Side-chain swaps in a nanobody against a Halieaceae TIGR01244 family phosphatase

The target is a TIGR01244 family phosphatase from Halieaceae: MKTITVTPRLSVAGQIDVADVADIAAAGFRILVNNRPDGEAAGQPASSAIAAAARESGLEYIEYPVGPTDFPGPDPVHYGEMLDNASGPVLAFCRSGTRSISLWVATRPREELPEALERARSLGFDLSGLGRSLMARDL

The starting nanobody, numbered sequentially rather than by an antibody scheme: EVQLVESGGGLVQPGGSLTLSCAASGFTVSTYVNAWYRQAPGKKRELVAYISSMGTTEYMKSVKGRFTISRDNAKNSVYLQMNSLRAEDTAVYYCAAISLARKARYWGQGTLVTVSS

Predicted complex (target, then binder):
């Protein structure tokens, strides 16, 4: 299982397996965030199965699924506050990690946007389209 | 010694144009994200435009089509061309250079732009 460190408090990953959850806990993560809606692909682990494994491993489990038509989800302000105020290291996952890091970028204070986008790009995520969308909003 | 030095601010009539310059010394500006911010009296500082290390540019909604950010690597400088200026563009403008890889964030001193009849 490959994780990408975005900040000291946040890493992102692609889809995990239920069997990975114990390893995630052993790596020192305290909070596991699922950004992927159930049912996107055949053989995708159900969020409920991952949640059960997270509970067994002592991880806090948060569901914040986003798809292409409802990004950045129903409450991006609260989501960003959760990321910023988390009690320990967070691993957020979706299909490839792209939605998870996109949510982090979208929830940064406006003045931090240029450096958040550059951080994402340096990690292999070209979020220039998201940057364009976020800059178009008048704040 | 690392510096960003801004210039080009001044008084201009509505509809006029100004070019802001940001000269960098002590580092290579093109390896940083470069951005212009502005702060009007009594308002929060806002991001106006940026140019990424790869050359991608983006602009806040109210200035898109009127302002152009650019970088001249030979002069180690960043520019903001401001056309069709409006009263609401009145602010102190700040340039910044940001590199997360270098854990570096540099700011200029600011240059005042006043758009008034």
């Amino acid at each position: 299982m490959k994780t990408i460190t975005v900040t000291p408090r946040l890493s992102v990953a692609g889809q995990i397996d239920v069997a990975d959850v114990a390893d995630i806990a052993a790596a020192g993560f305290r909070i596991l965030v699922n950004n992927r809606p159930d049912g996107e692909a055949a053989g995708q682990p159900a969020s409920s199965a991952i949640a059960a494994a997270a509970r067994e491993s002592g991880l806090e489990y948060i569901e914040y699924p986003v798809g292409p038509t409802d990004f950045p989800g129903p409450d991006p302000v609260h989501y960003g506050e959760m990321l910023d105020n988390a009690s320990g290291p967070v691993l957020a996952f979706c299909r490839s990690g792209t939605r998870s890091i996109s949510l982090w970028v979208a929830t940064r204070p406006r003045e931090e946007l240029p450096e958040a986008l550059e951080r994402a790009r340096s990690l292999g995520f070209d979020l220039s389209g998201l940057g364009r969308s976020l800059m178009a909003r008048d704040l | 010694e690392v510096q960003l030095v801004e210039s080009g601010g001044g008084l201009v009539q509505p509809g006029g144009s100004l070019t802001l310059s940001c000269a960098a010394s002590g580092f290579t500006v093109s390896t940083y994200v470069n951005a212009w911010y502005r702060q009007a009296p009594g308002k929060k500082r806002e991001l106006v435009a940026y140019i990424s290390s790869m050359g991608t540019t983006e602009y806040m909604k109210s200035v898109k089509g009127r302002f152009t950010i650019s970088r001249d690597n030979a002069k180690n400088s960043v520019y903001l061309q401001m056309n069709s200026l409006r009263a609401e563009d009145t602010a102190v403008y700040y340039c910044a250079a940001i590199s997360l890889a270098r854990k570096a964030r540099y700011w200029g001193q600011g240059t005042l732009v006043t758009v008034s009849s």

All structures and outcomes here were computed from models of the interface, and none was measured.

The first trial was M54D in the nanobody's CDR2, where Met54 rested against target Arg121. Predicted affinity was much higher, and this variant became the template. Asp54 still lay against Arg121. No salt bridge was seen, but a negative side chain probably suits that positive neighbour better than methionine does.

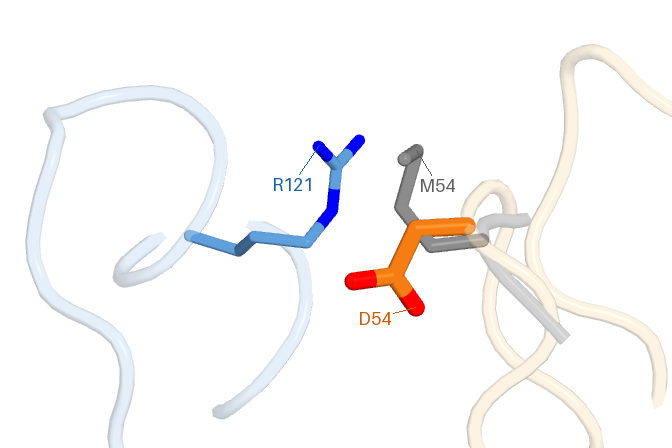
M54D beside target Arg121, with the old side chain gray, the new one orange and the target blue. Only one of the repeated predictions is pictured each time, with dashes for its possible hydrogen bonds; the text counts only contacts that most of the models share.

Next came Y50M with Y59I, both in CDR2. Tyr50 covered target Pro114, Leu117 and Met135, while Tyr59 only grazed Met135. The pair was predicted to weaken binding greatly. Ile59 kept the glancing contact, but Met50 missed Met135, and binder Glu58 lost its salt bridge to target Arg132. The ring at 50 may support this whole patch, though neither swap was tested alone.

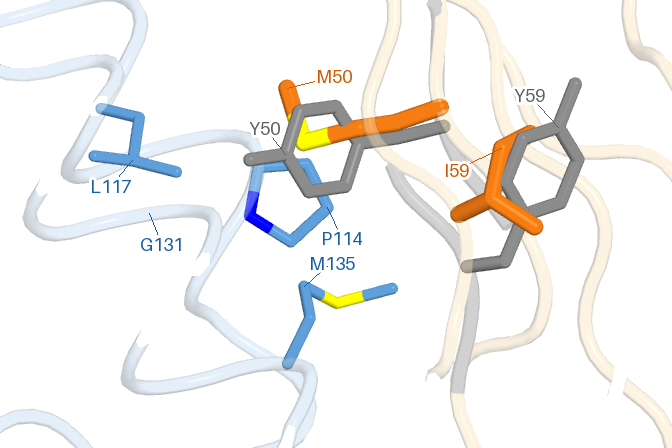
Y50M and Y59I with target Pro114, Leu117, Gly131 and Met135.

A35G in CDR1 was paired with R105S in CDR3. Ala35 had brushed target Pro114, and Arg105 had formed a salt bridge with target Glu115. The variant was expected to be a much weaker binder. It could not be placed reliably on the target, so loss of the charge pair is only a plausible explanation.

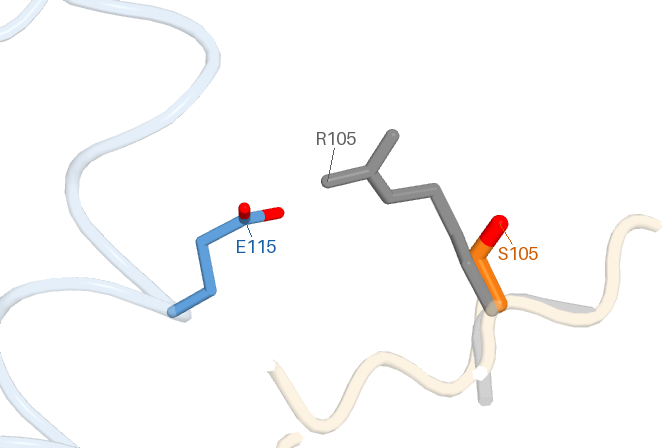
R105S near target Glu115, with the variant overlaid on the template's pose.

E58V changed the CDR2 glutamate that touched target Met135 and paired with target Arg132. Predicted affinity fell sharply. Val58 still touched both residues but could not form the salt bridge, and binder Tyr50 lost contact with Met135. This single swap suggests that the charge at 58 matters beyond simply filling the space.

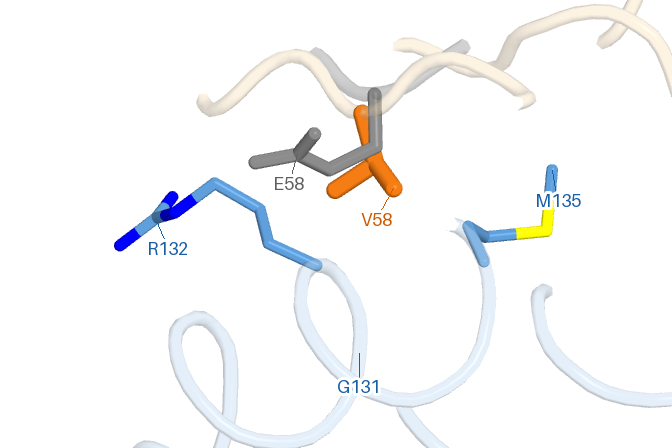
E58V with target Gly131, Arg132 and Met135.

The following trial combined D54S with L100K. Asp54 lay against target Arg121, and Leu100 in CDR3 against target Glu115 and Arg119. Binding was predicted to be far weaker. Ser54 hardly reached Arg121, and Lys100 contacted target Glu118 instead of the old partners. Binder Arg105 gained a hydrogen bond to the backbone of target Glu111, apparently too little to offset those losses.

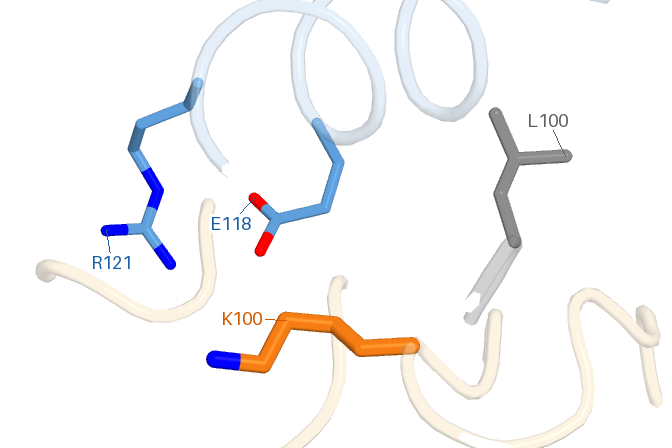
L100K with target Glu118 and Arg121, the template overlaid on the new pose.

V33M and E58Q were tried together. Val33 in CDR1 sat against target Pro114 and Glu118, while Glu58 held the bridge to target Arg132. The result was a much lower predicted affinity, with no dependable bound arrangement. Glutamine lacks the charge and methionine may crowd the valine's site, but their effects cannot be separated.

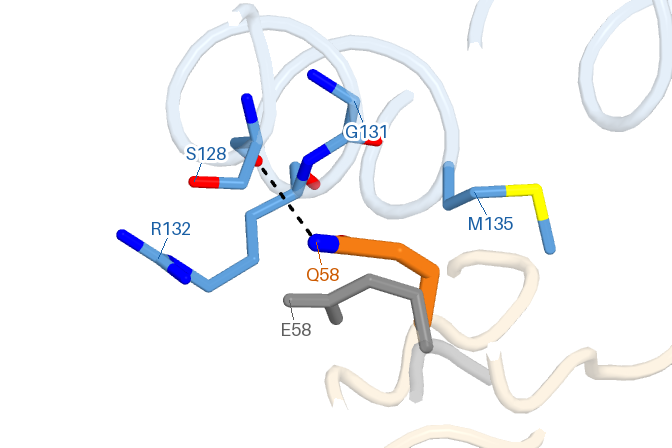
E58Q with target Ser128, Gly131, Arg132 and Met135.

V33I with R105Y altered the same valine, next to target Pro114 and Glu118, and the arginine paired with target Glu115. This was predicted to weaken binding. Ile33 kept both contacts, Tyr105 made a hydrogen bond to Glu115, and binder Leu100 traded target Arg119 for Glu118. A neutral hydrogen bond may be a poor substitute for the salt bridge, although the extra bulk at 33 could also have contributed.

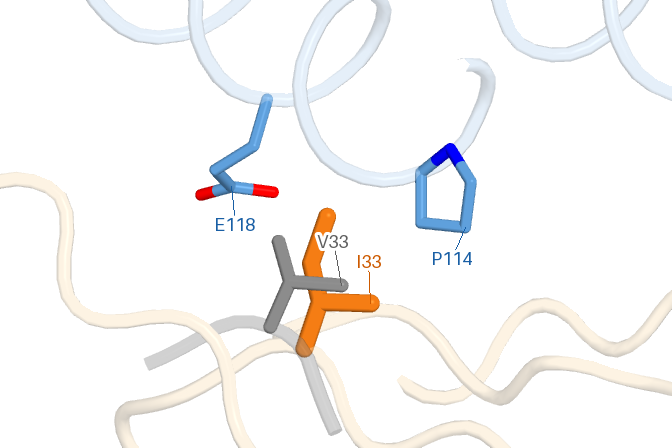
V33I with target Pro114 and Glu118.

In CDR2, S52R accompanied E58Y. Ser52 had only skimmed target Glu118, whereas Glu58 engaged target Arg132 and Met135. A far weaker binder was expected from this combination, and its position on the target was uncertain. Two bulky residues and the missing acid could each have played a part.

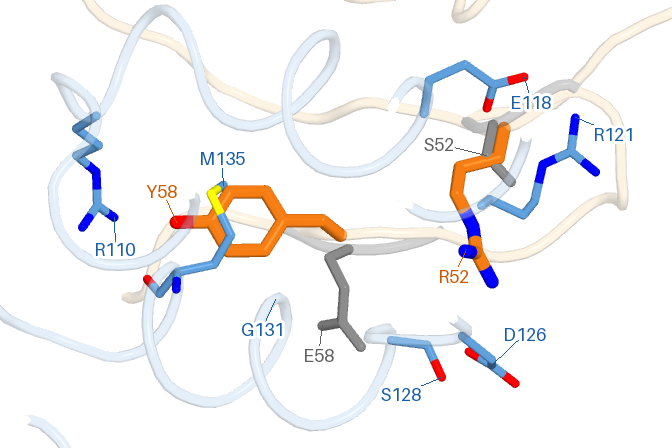
E58Y and S52R overlaid on the template's pose, with target residues including Glu118, Arg121 and Met135.

Another CDR2 trial joined S53R to E58D. In the template, Ser53 hydrogen-bonded to target Glu118 and Arg121, and Glu58 reached target Arg132 and Met135. Predicted binding weakened greatly. Arg53 formed salt bridges with target Glu115 and Glu118, and Asp58 kept the Arg132 bridge but lost Met135. The nanobody shifted, gaining some contacts elsewhere while its Asp54 left target Arg121 and its Lys61 left target Ala136 and Asp138. New salt bridges seemingly did not pay for disturbing the existing fit.

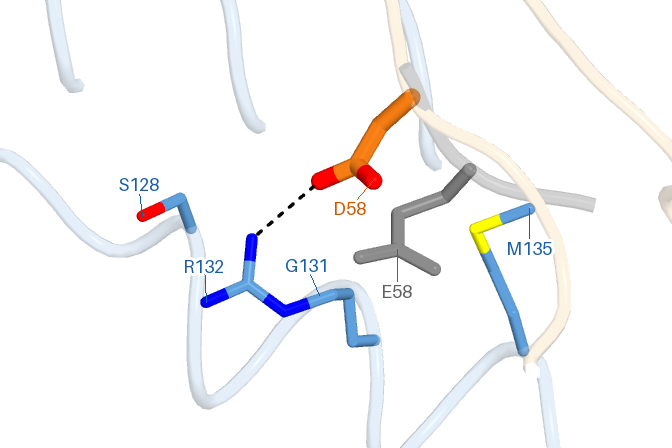
E58D with target Ser128, Gly131, Arg132 and Met135.

Y50F and R105N changed the tyrosine lying on target Pro114, Leu117 and Met135 and the arginine bridging to target Glu115. Affinity was predicted to be much lower. Phe50 retained the ring's contacts, but Asn105 scarcely met Glu115. Binder Glu58 also lost Met135, and binder Lys61 lost its bridge to target Asp138. The missing charge pairs are a likely cause, though a role for the tyrosine hydroxyl cannot be excluded.

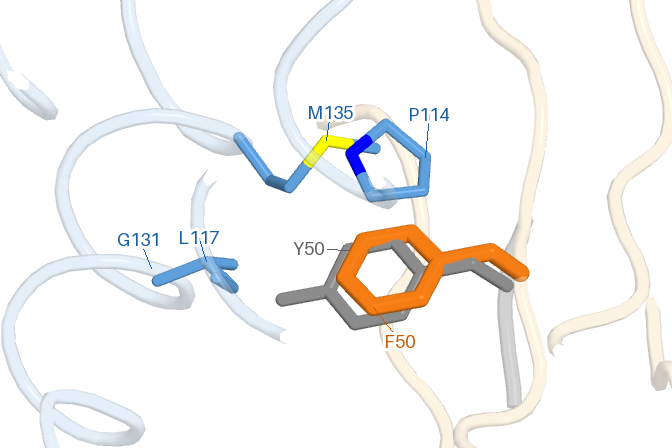
Y50F with target Pro114, Leu117, Gly131 and Met135.

L100I and A101R were neighbouring swaps in CDR3. Leu100 touched target Glu115 and Arg119, and Ala101 had no consistent partner. The pair was predicted to strengthen binding, and both swaps joined Asp54 in the template. Ile100 lay against target Glu118 and Arg119, while Arg101 made no lasting contact. Isoleucine may fit the helix surface better, or the added positive charge may complement the target's glutamates from a distance. The trial does not distinguish these possibilities.

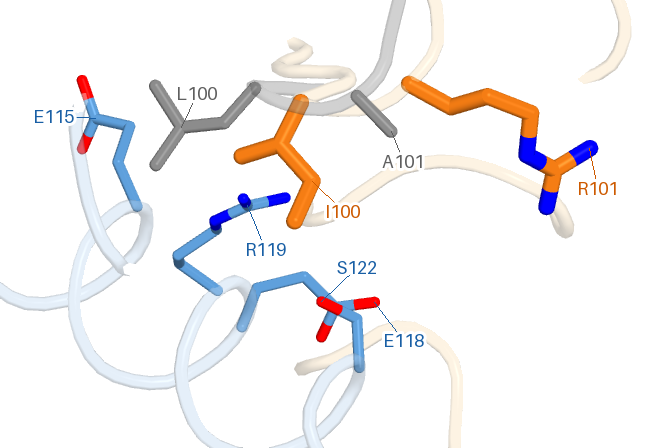
L100I and A101R with target Glu115, Glu118, Arg119 and Ser122.

On this template, V33R replaced the valine against target Pro114 and Glu118. The variant was expected to bind much more weakly, and no trustworthy complex emerged. Despite the acidic residues nearby, arginine is probably too large for a site occupied by a compact, nonpolar side chain.

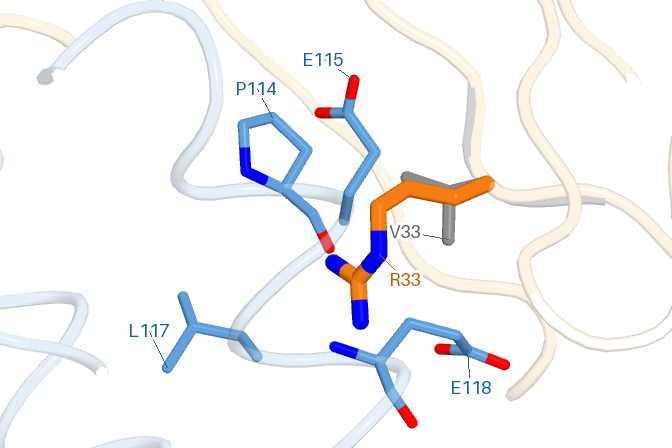
V33R overlaid on the template's pose, with target Pro114, Glu115, Leu117 and Glu118.

S53D changed the serine that hydrogen-bonded to both target Glu118 and Arg121. Predicted affinity dropped steeply. Asp53 made a salt bridge with Arg121 but lost the bond to Glu118. A hydroxyl can both donate and accept hydrogen bonds between these oppositely charged residues, whereas a carboxylate likely attracts one and repels the other.

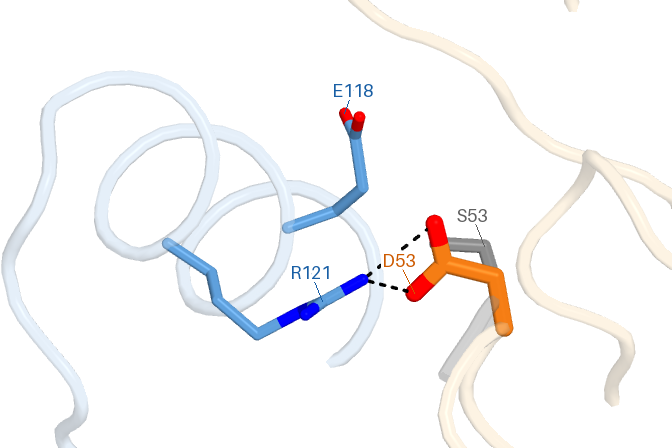
S53D with target Glu118 and Arg121.

Y59V replaced the tyrosine that only grazed target Met135. Predicted binding was essentially unchanged, and the template kept Tyr59. Val59 made the same marginal contact, and binder Lys61 added packing against target Asp138. This tolerance hints that Y50M was the costlier half of the earlier pair with Y59I.

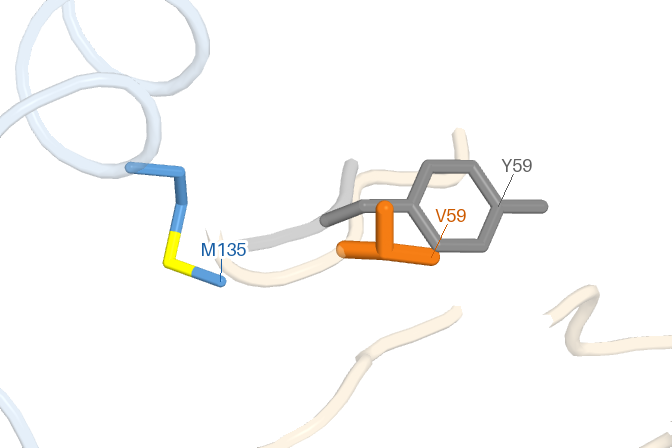
Y59V beside target Met135.

D54S with R105Y removed the aspartate beside target Arg121 and the arginine paired with target Glu115. Together they were predicted to weaken binding severely. The model gave no reliable placement from which to read new contacts, but each swap removed a charge complementary to its part of the target, which may explain the result.

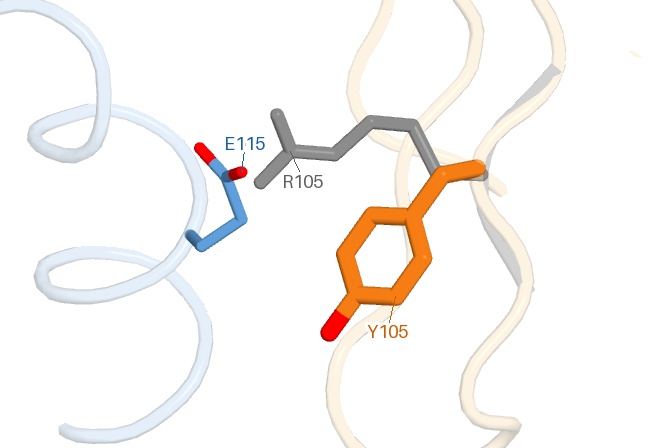
R105Y near target Glu115, with the variant superimposed on the template's pose.

The best design overall carried M54D, L100I and A101R, with a confidently modelled interface and much higher predicted affinity than the start: EVQLVESGGGLVQPGGSLTLSCAASGFTVSTYVNAWYRQAPGKKRELVAYISSDGTTEYMKSVKGRFTISRDNAKNSVYLQMNSLRAEDTAVYYCAAISIRRKARYWGQGTLVTVSS

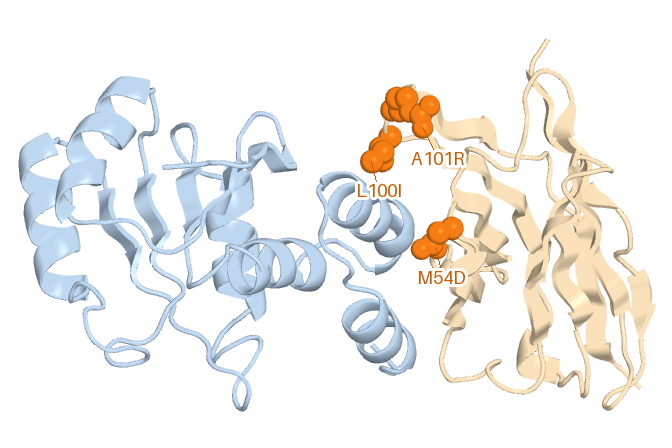
The final complex, with the target pale blue, the nanobody pale orange and the side chains changed from the start as orange spheres.

For this target, the predictions favored a nonpolar centre surrounded by matched charges. At the centre, binder Val33, Leu47 and Tyr50 together covered target Pro114, Leu117 and Met135, and the trials suggest keeping 33 compact and 50 aromatic. Around it, the preferred binder residues were Asp54 beside target Arg121, Glu58 against target Arg132, and Ser53 between target Glu118 and Arg121, each supported by a single swap. Arg105 opposite target Glu115 also looked important, and Ile100 with Arg101 was favored, though that evidence came only from paired swaps. Framework residues Tyr37 and Lys61 hydrogen-bonded to the target's backbone but were never varied, while binder position 59 tolerated valine.

The predictions argued against neutralizing binder positions 54, 58 or 105, putting a long side chain at 33, or placing an acid at 53. They also gave little reason to pursue a new salt bridge at the expense of contacts already in place.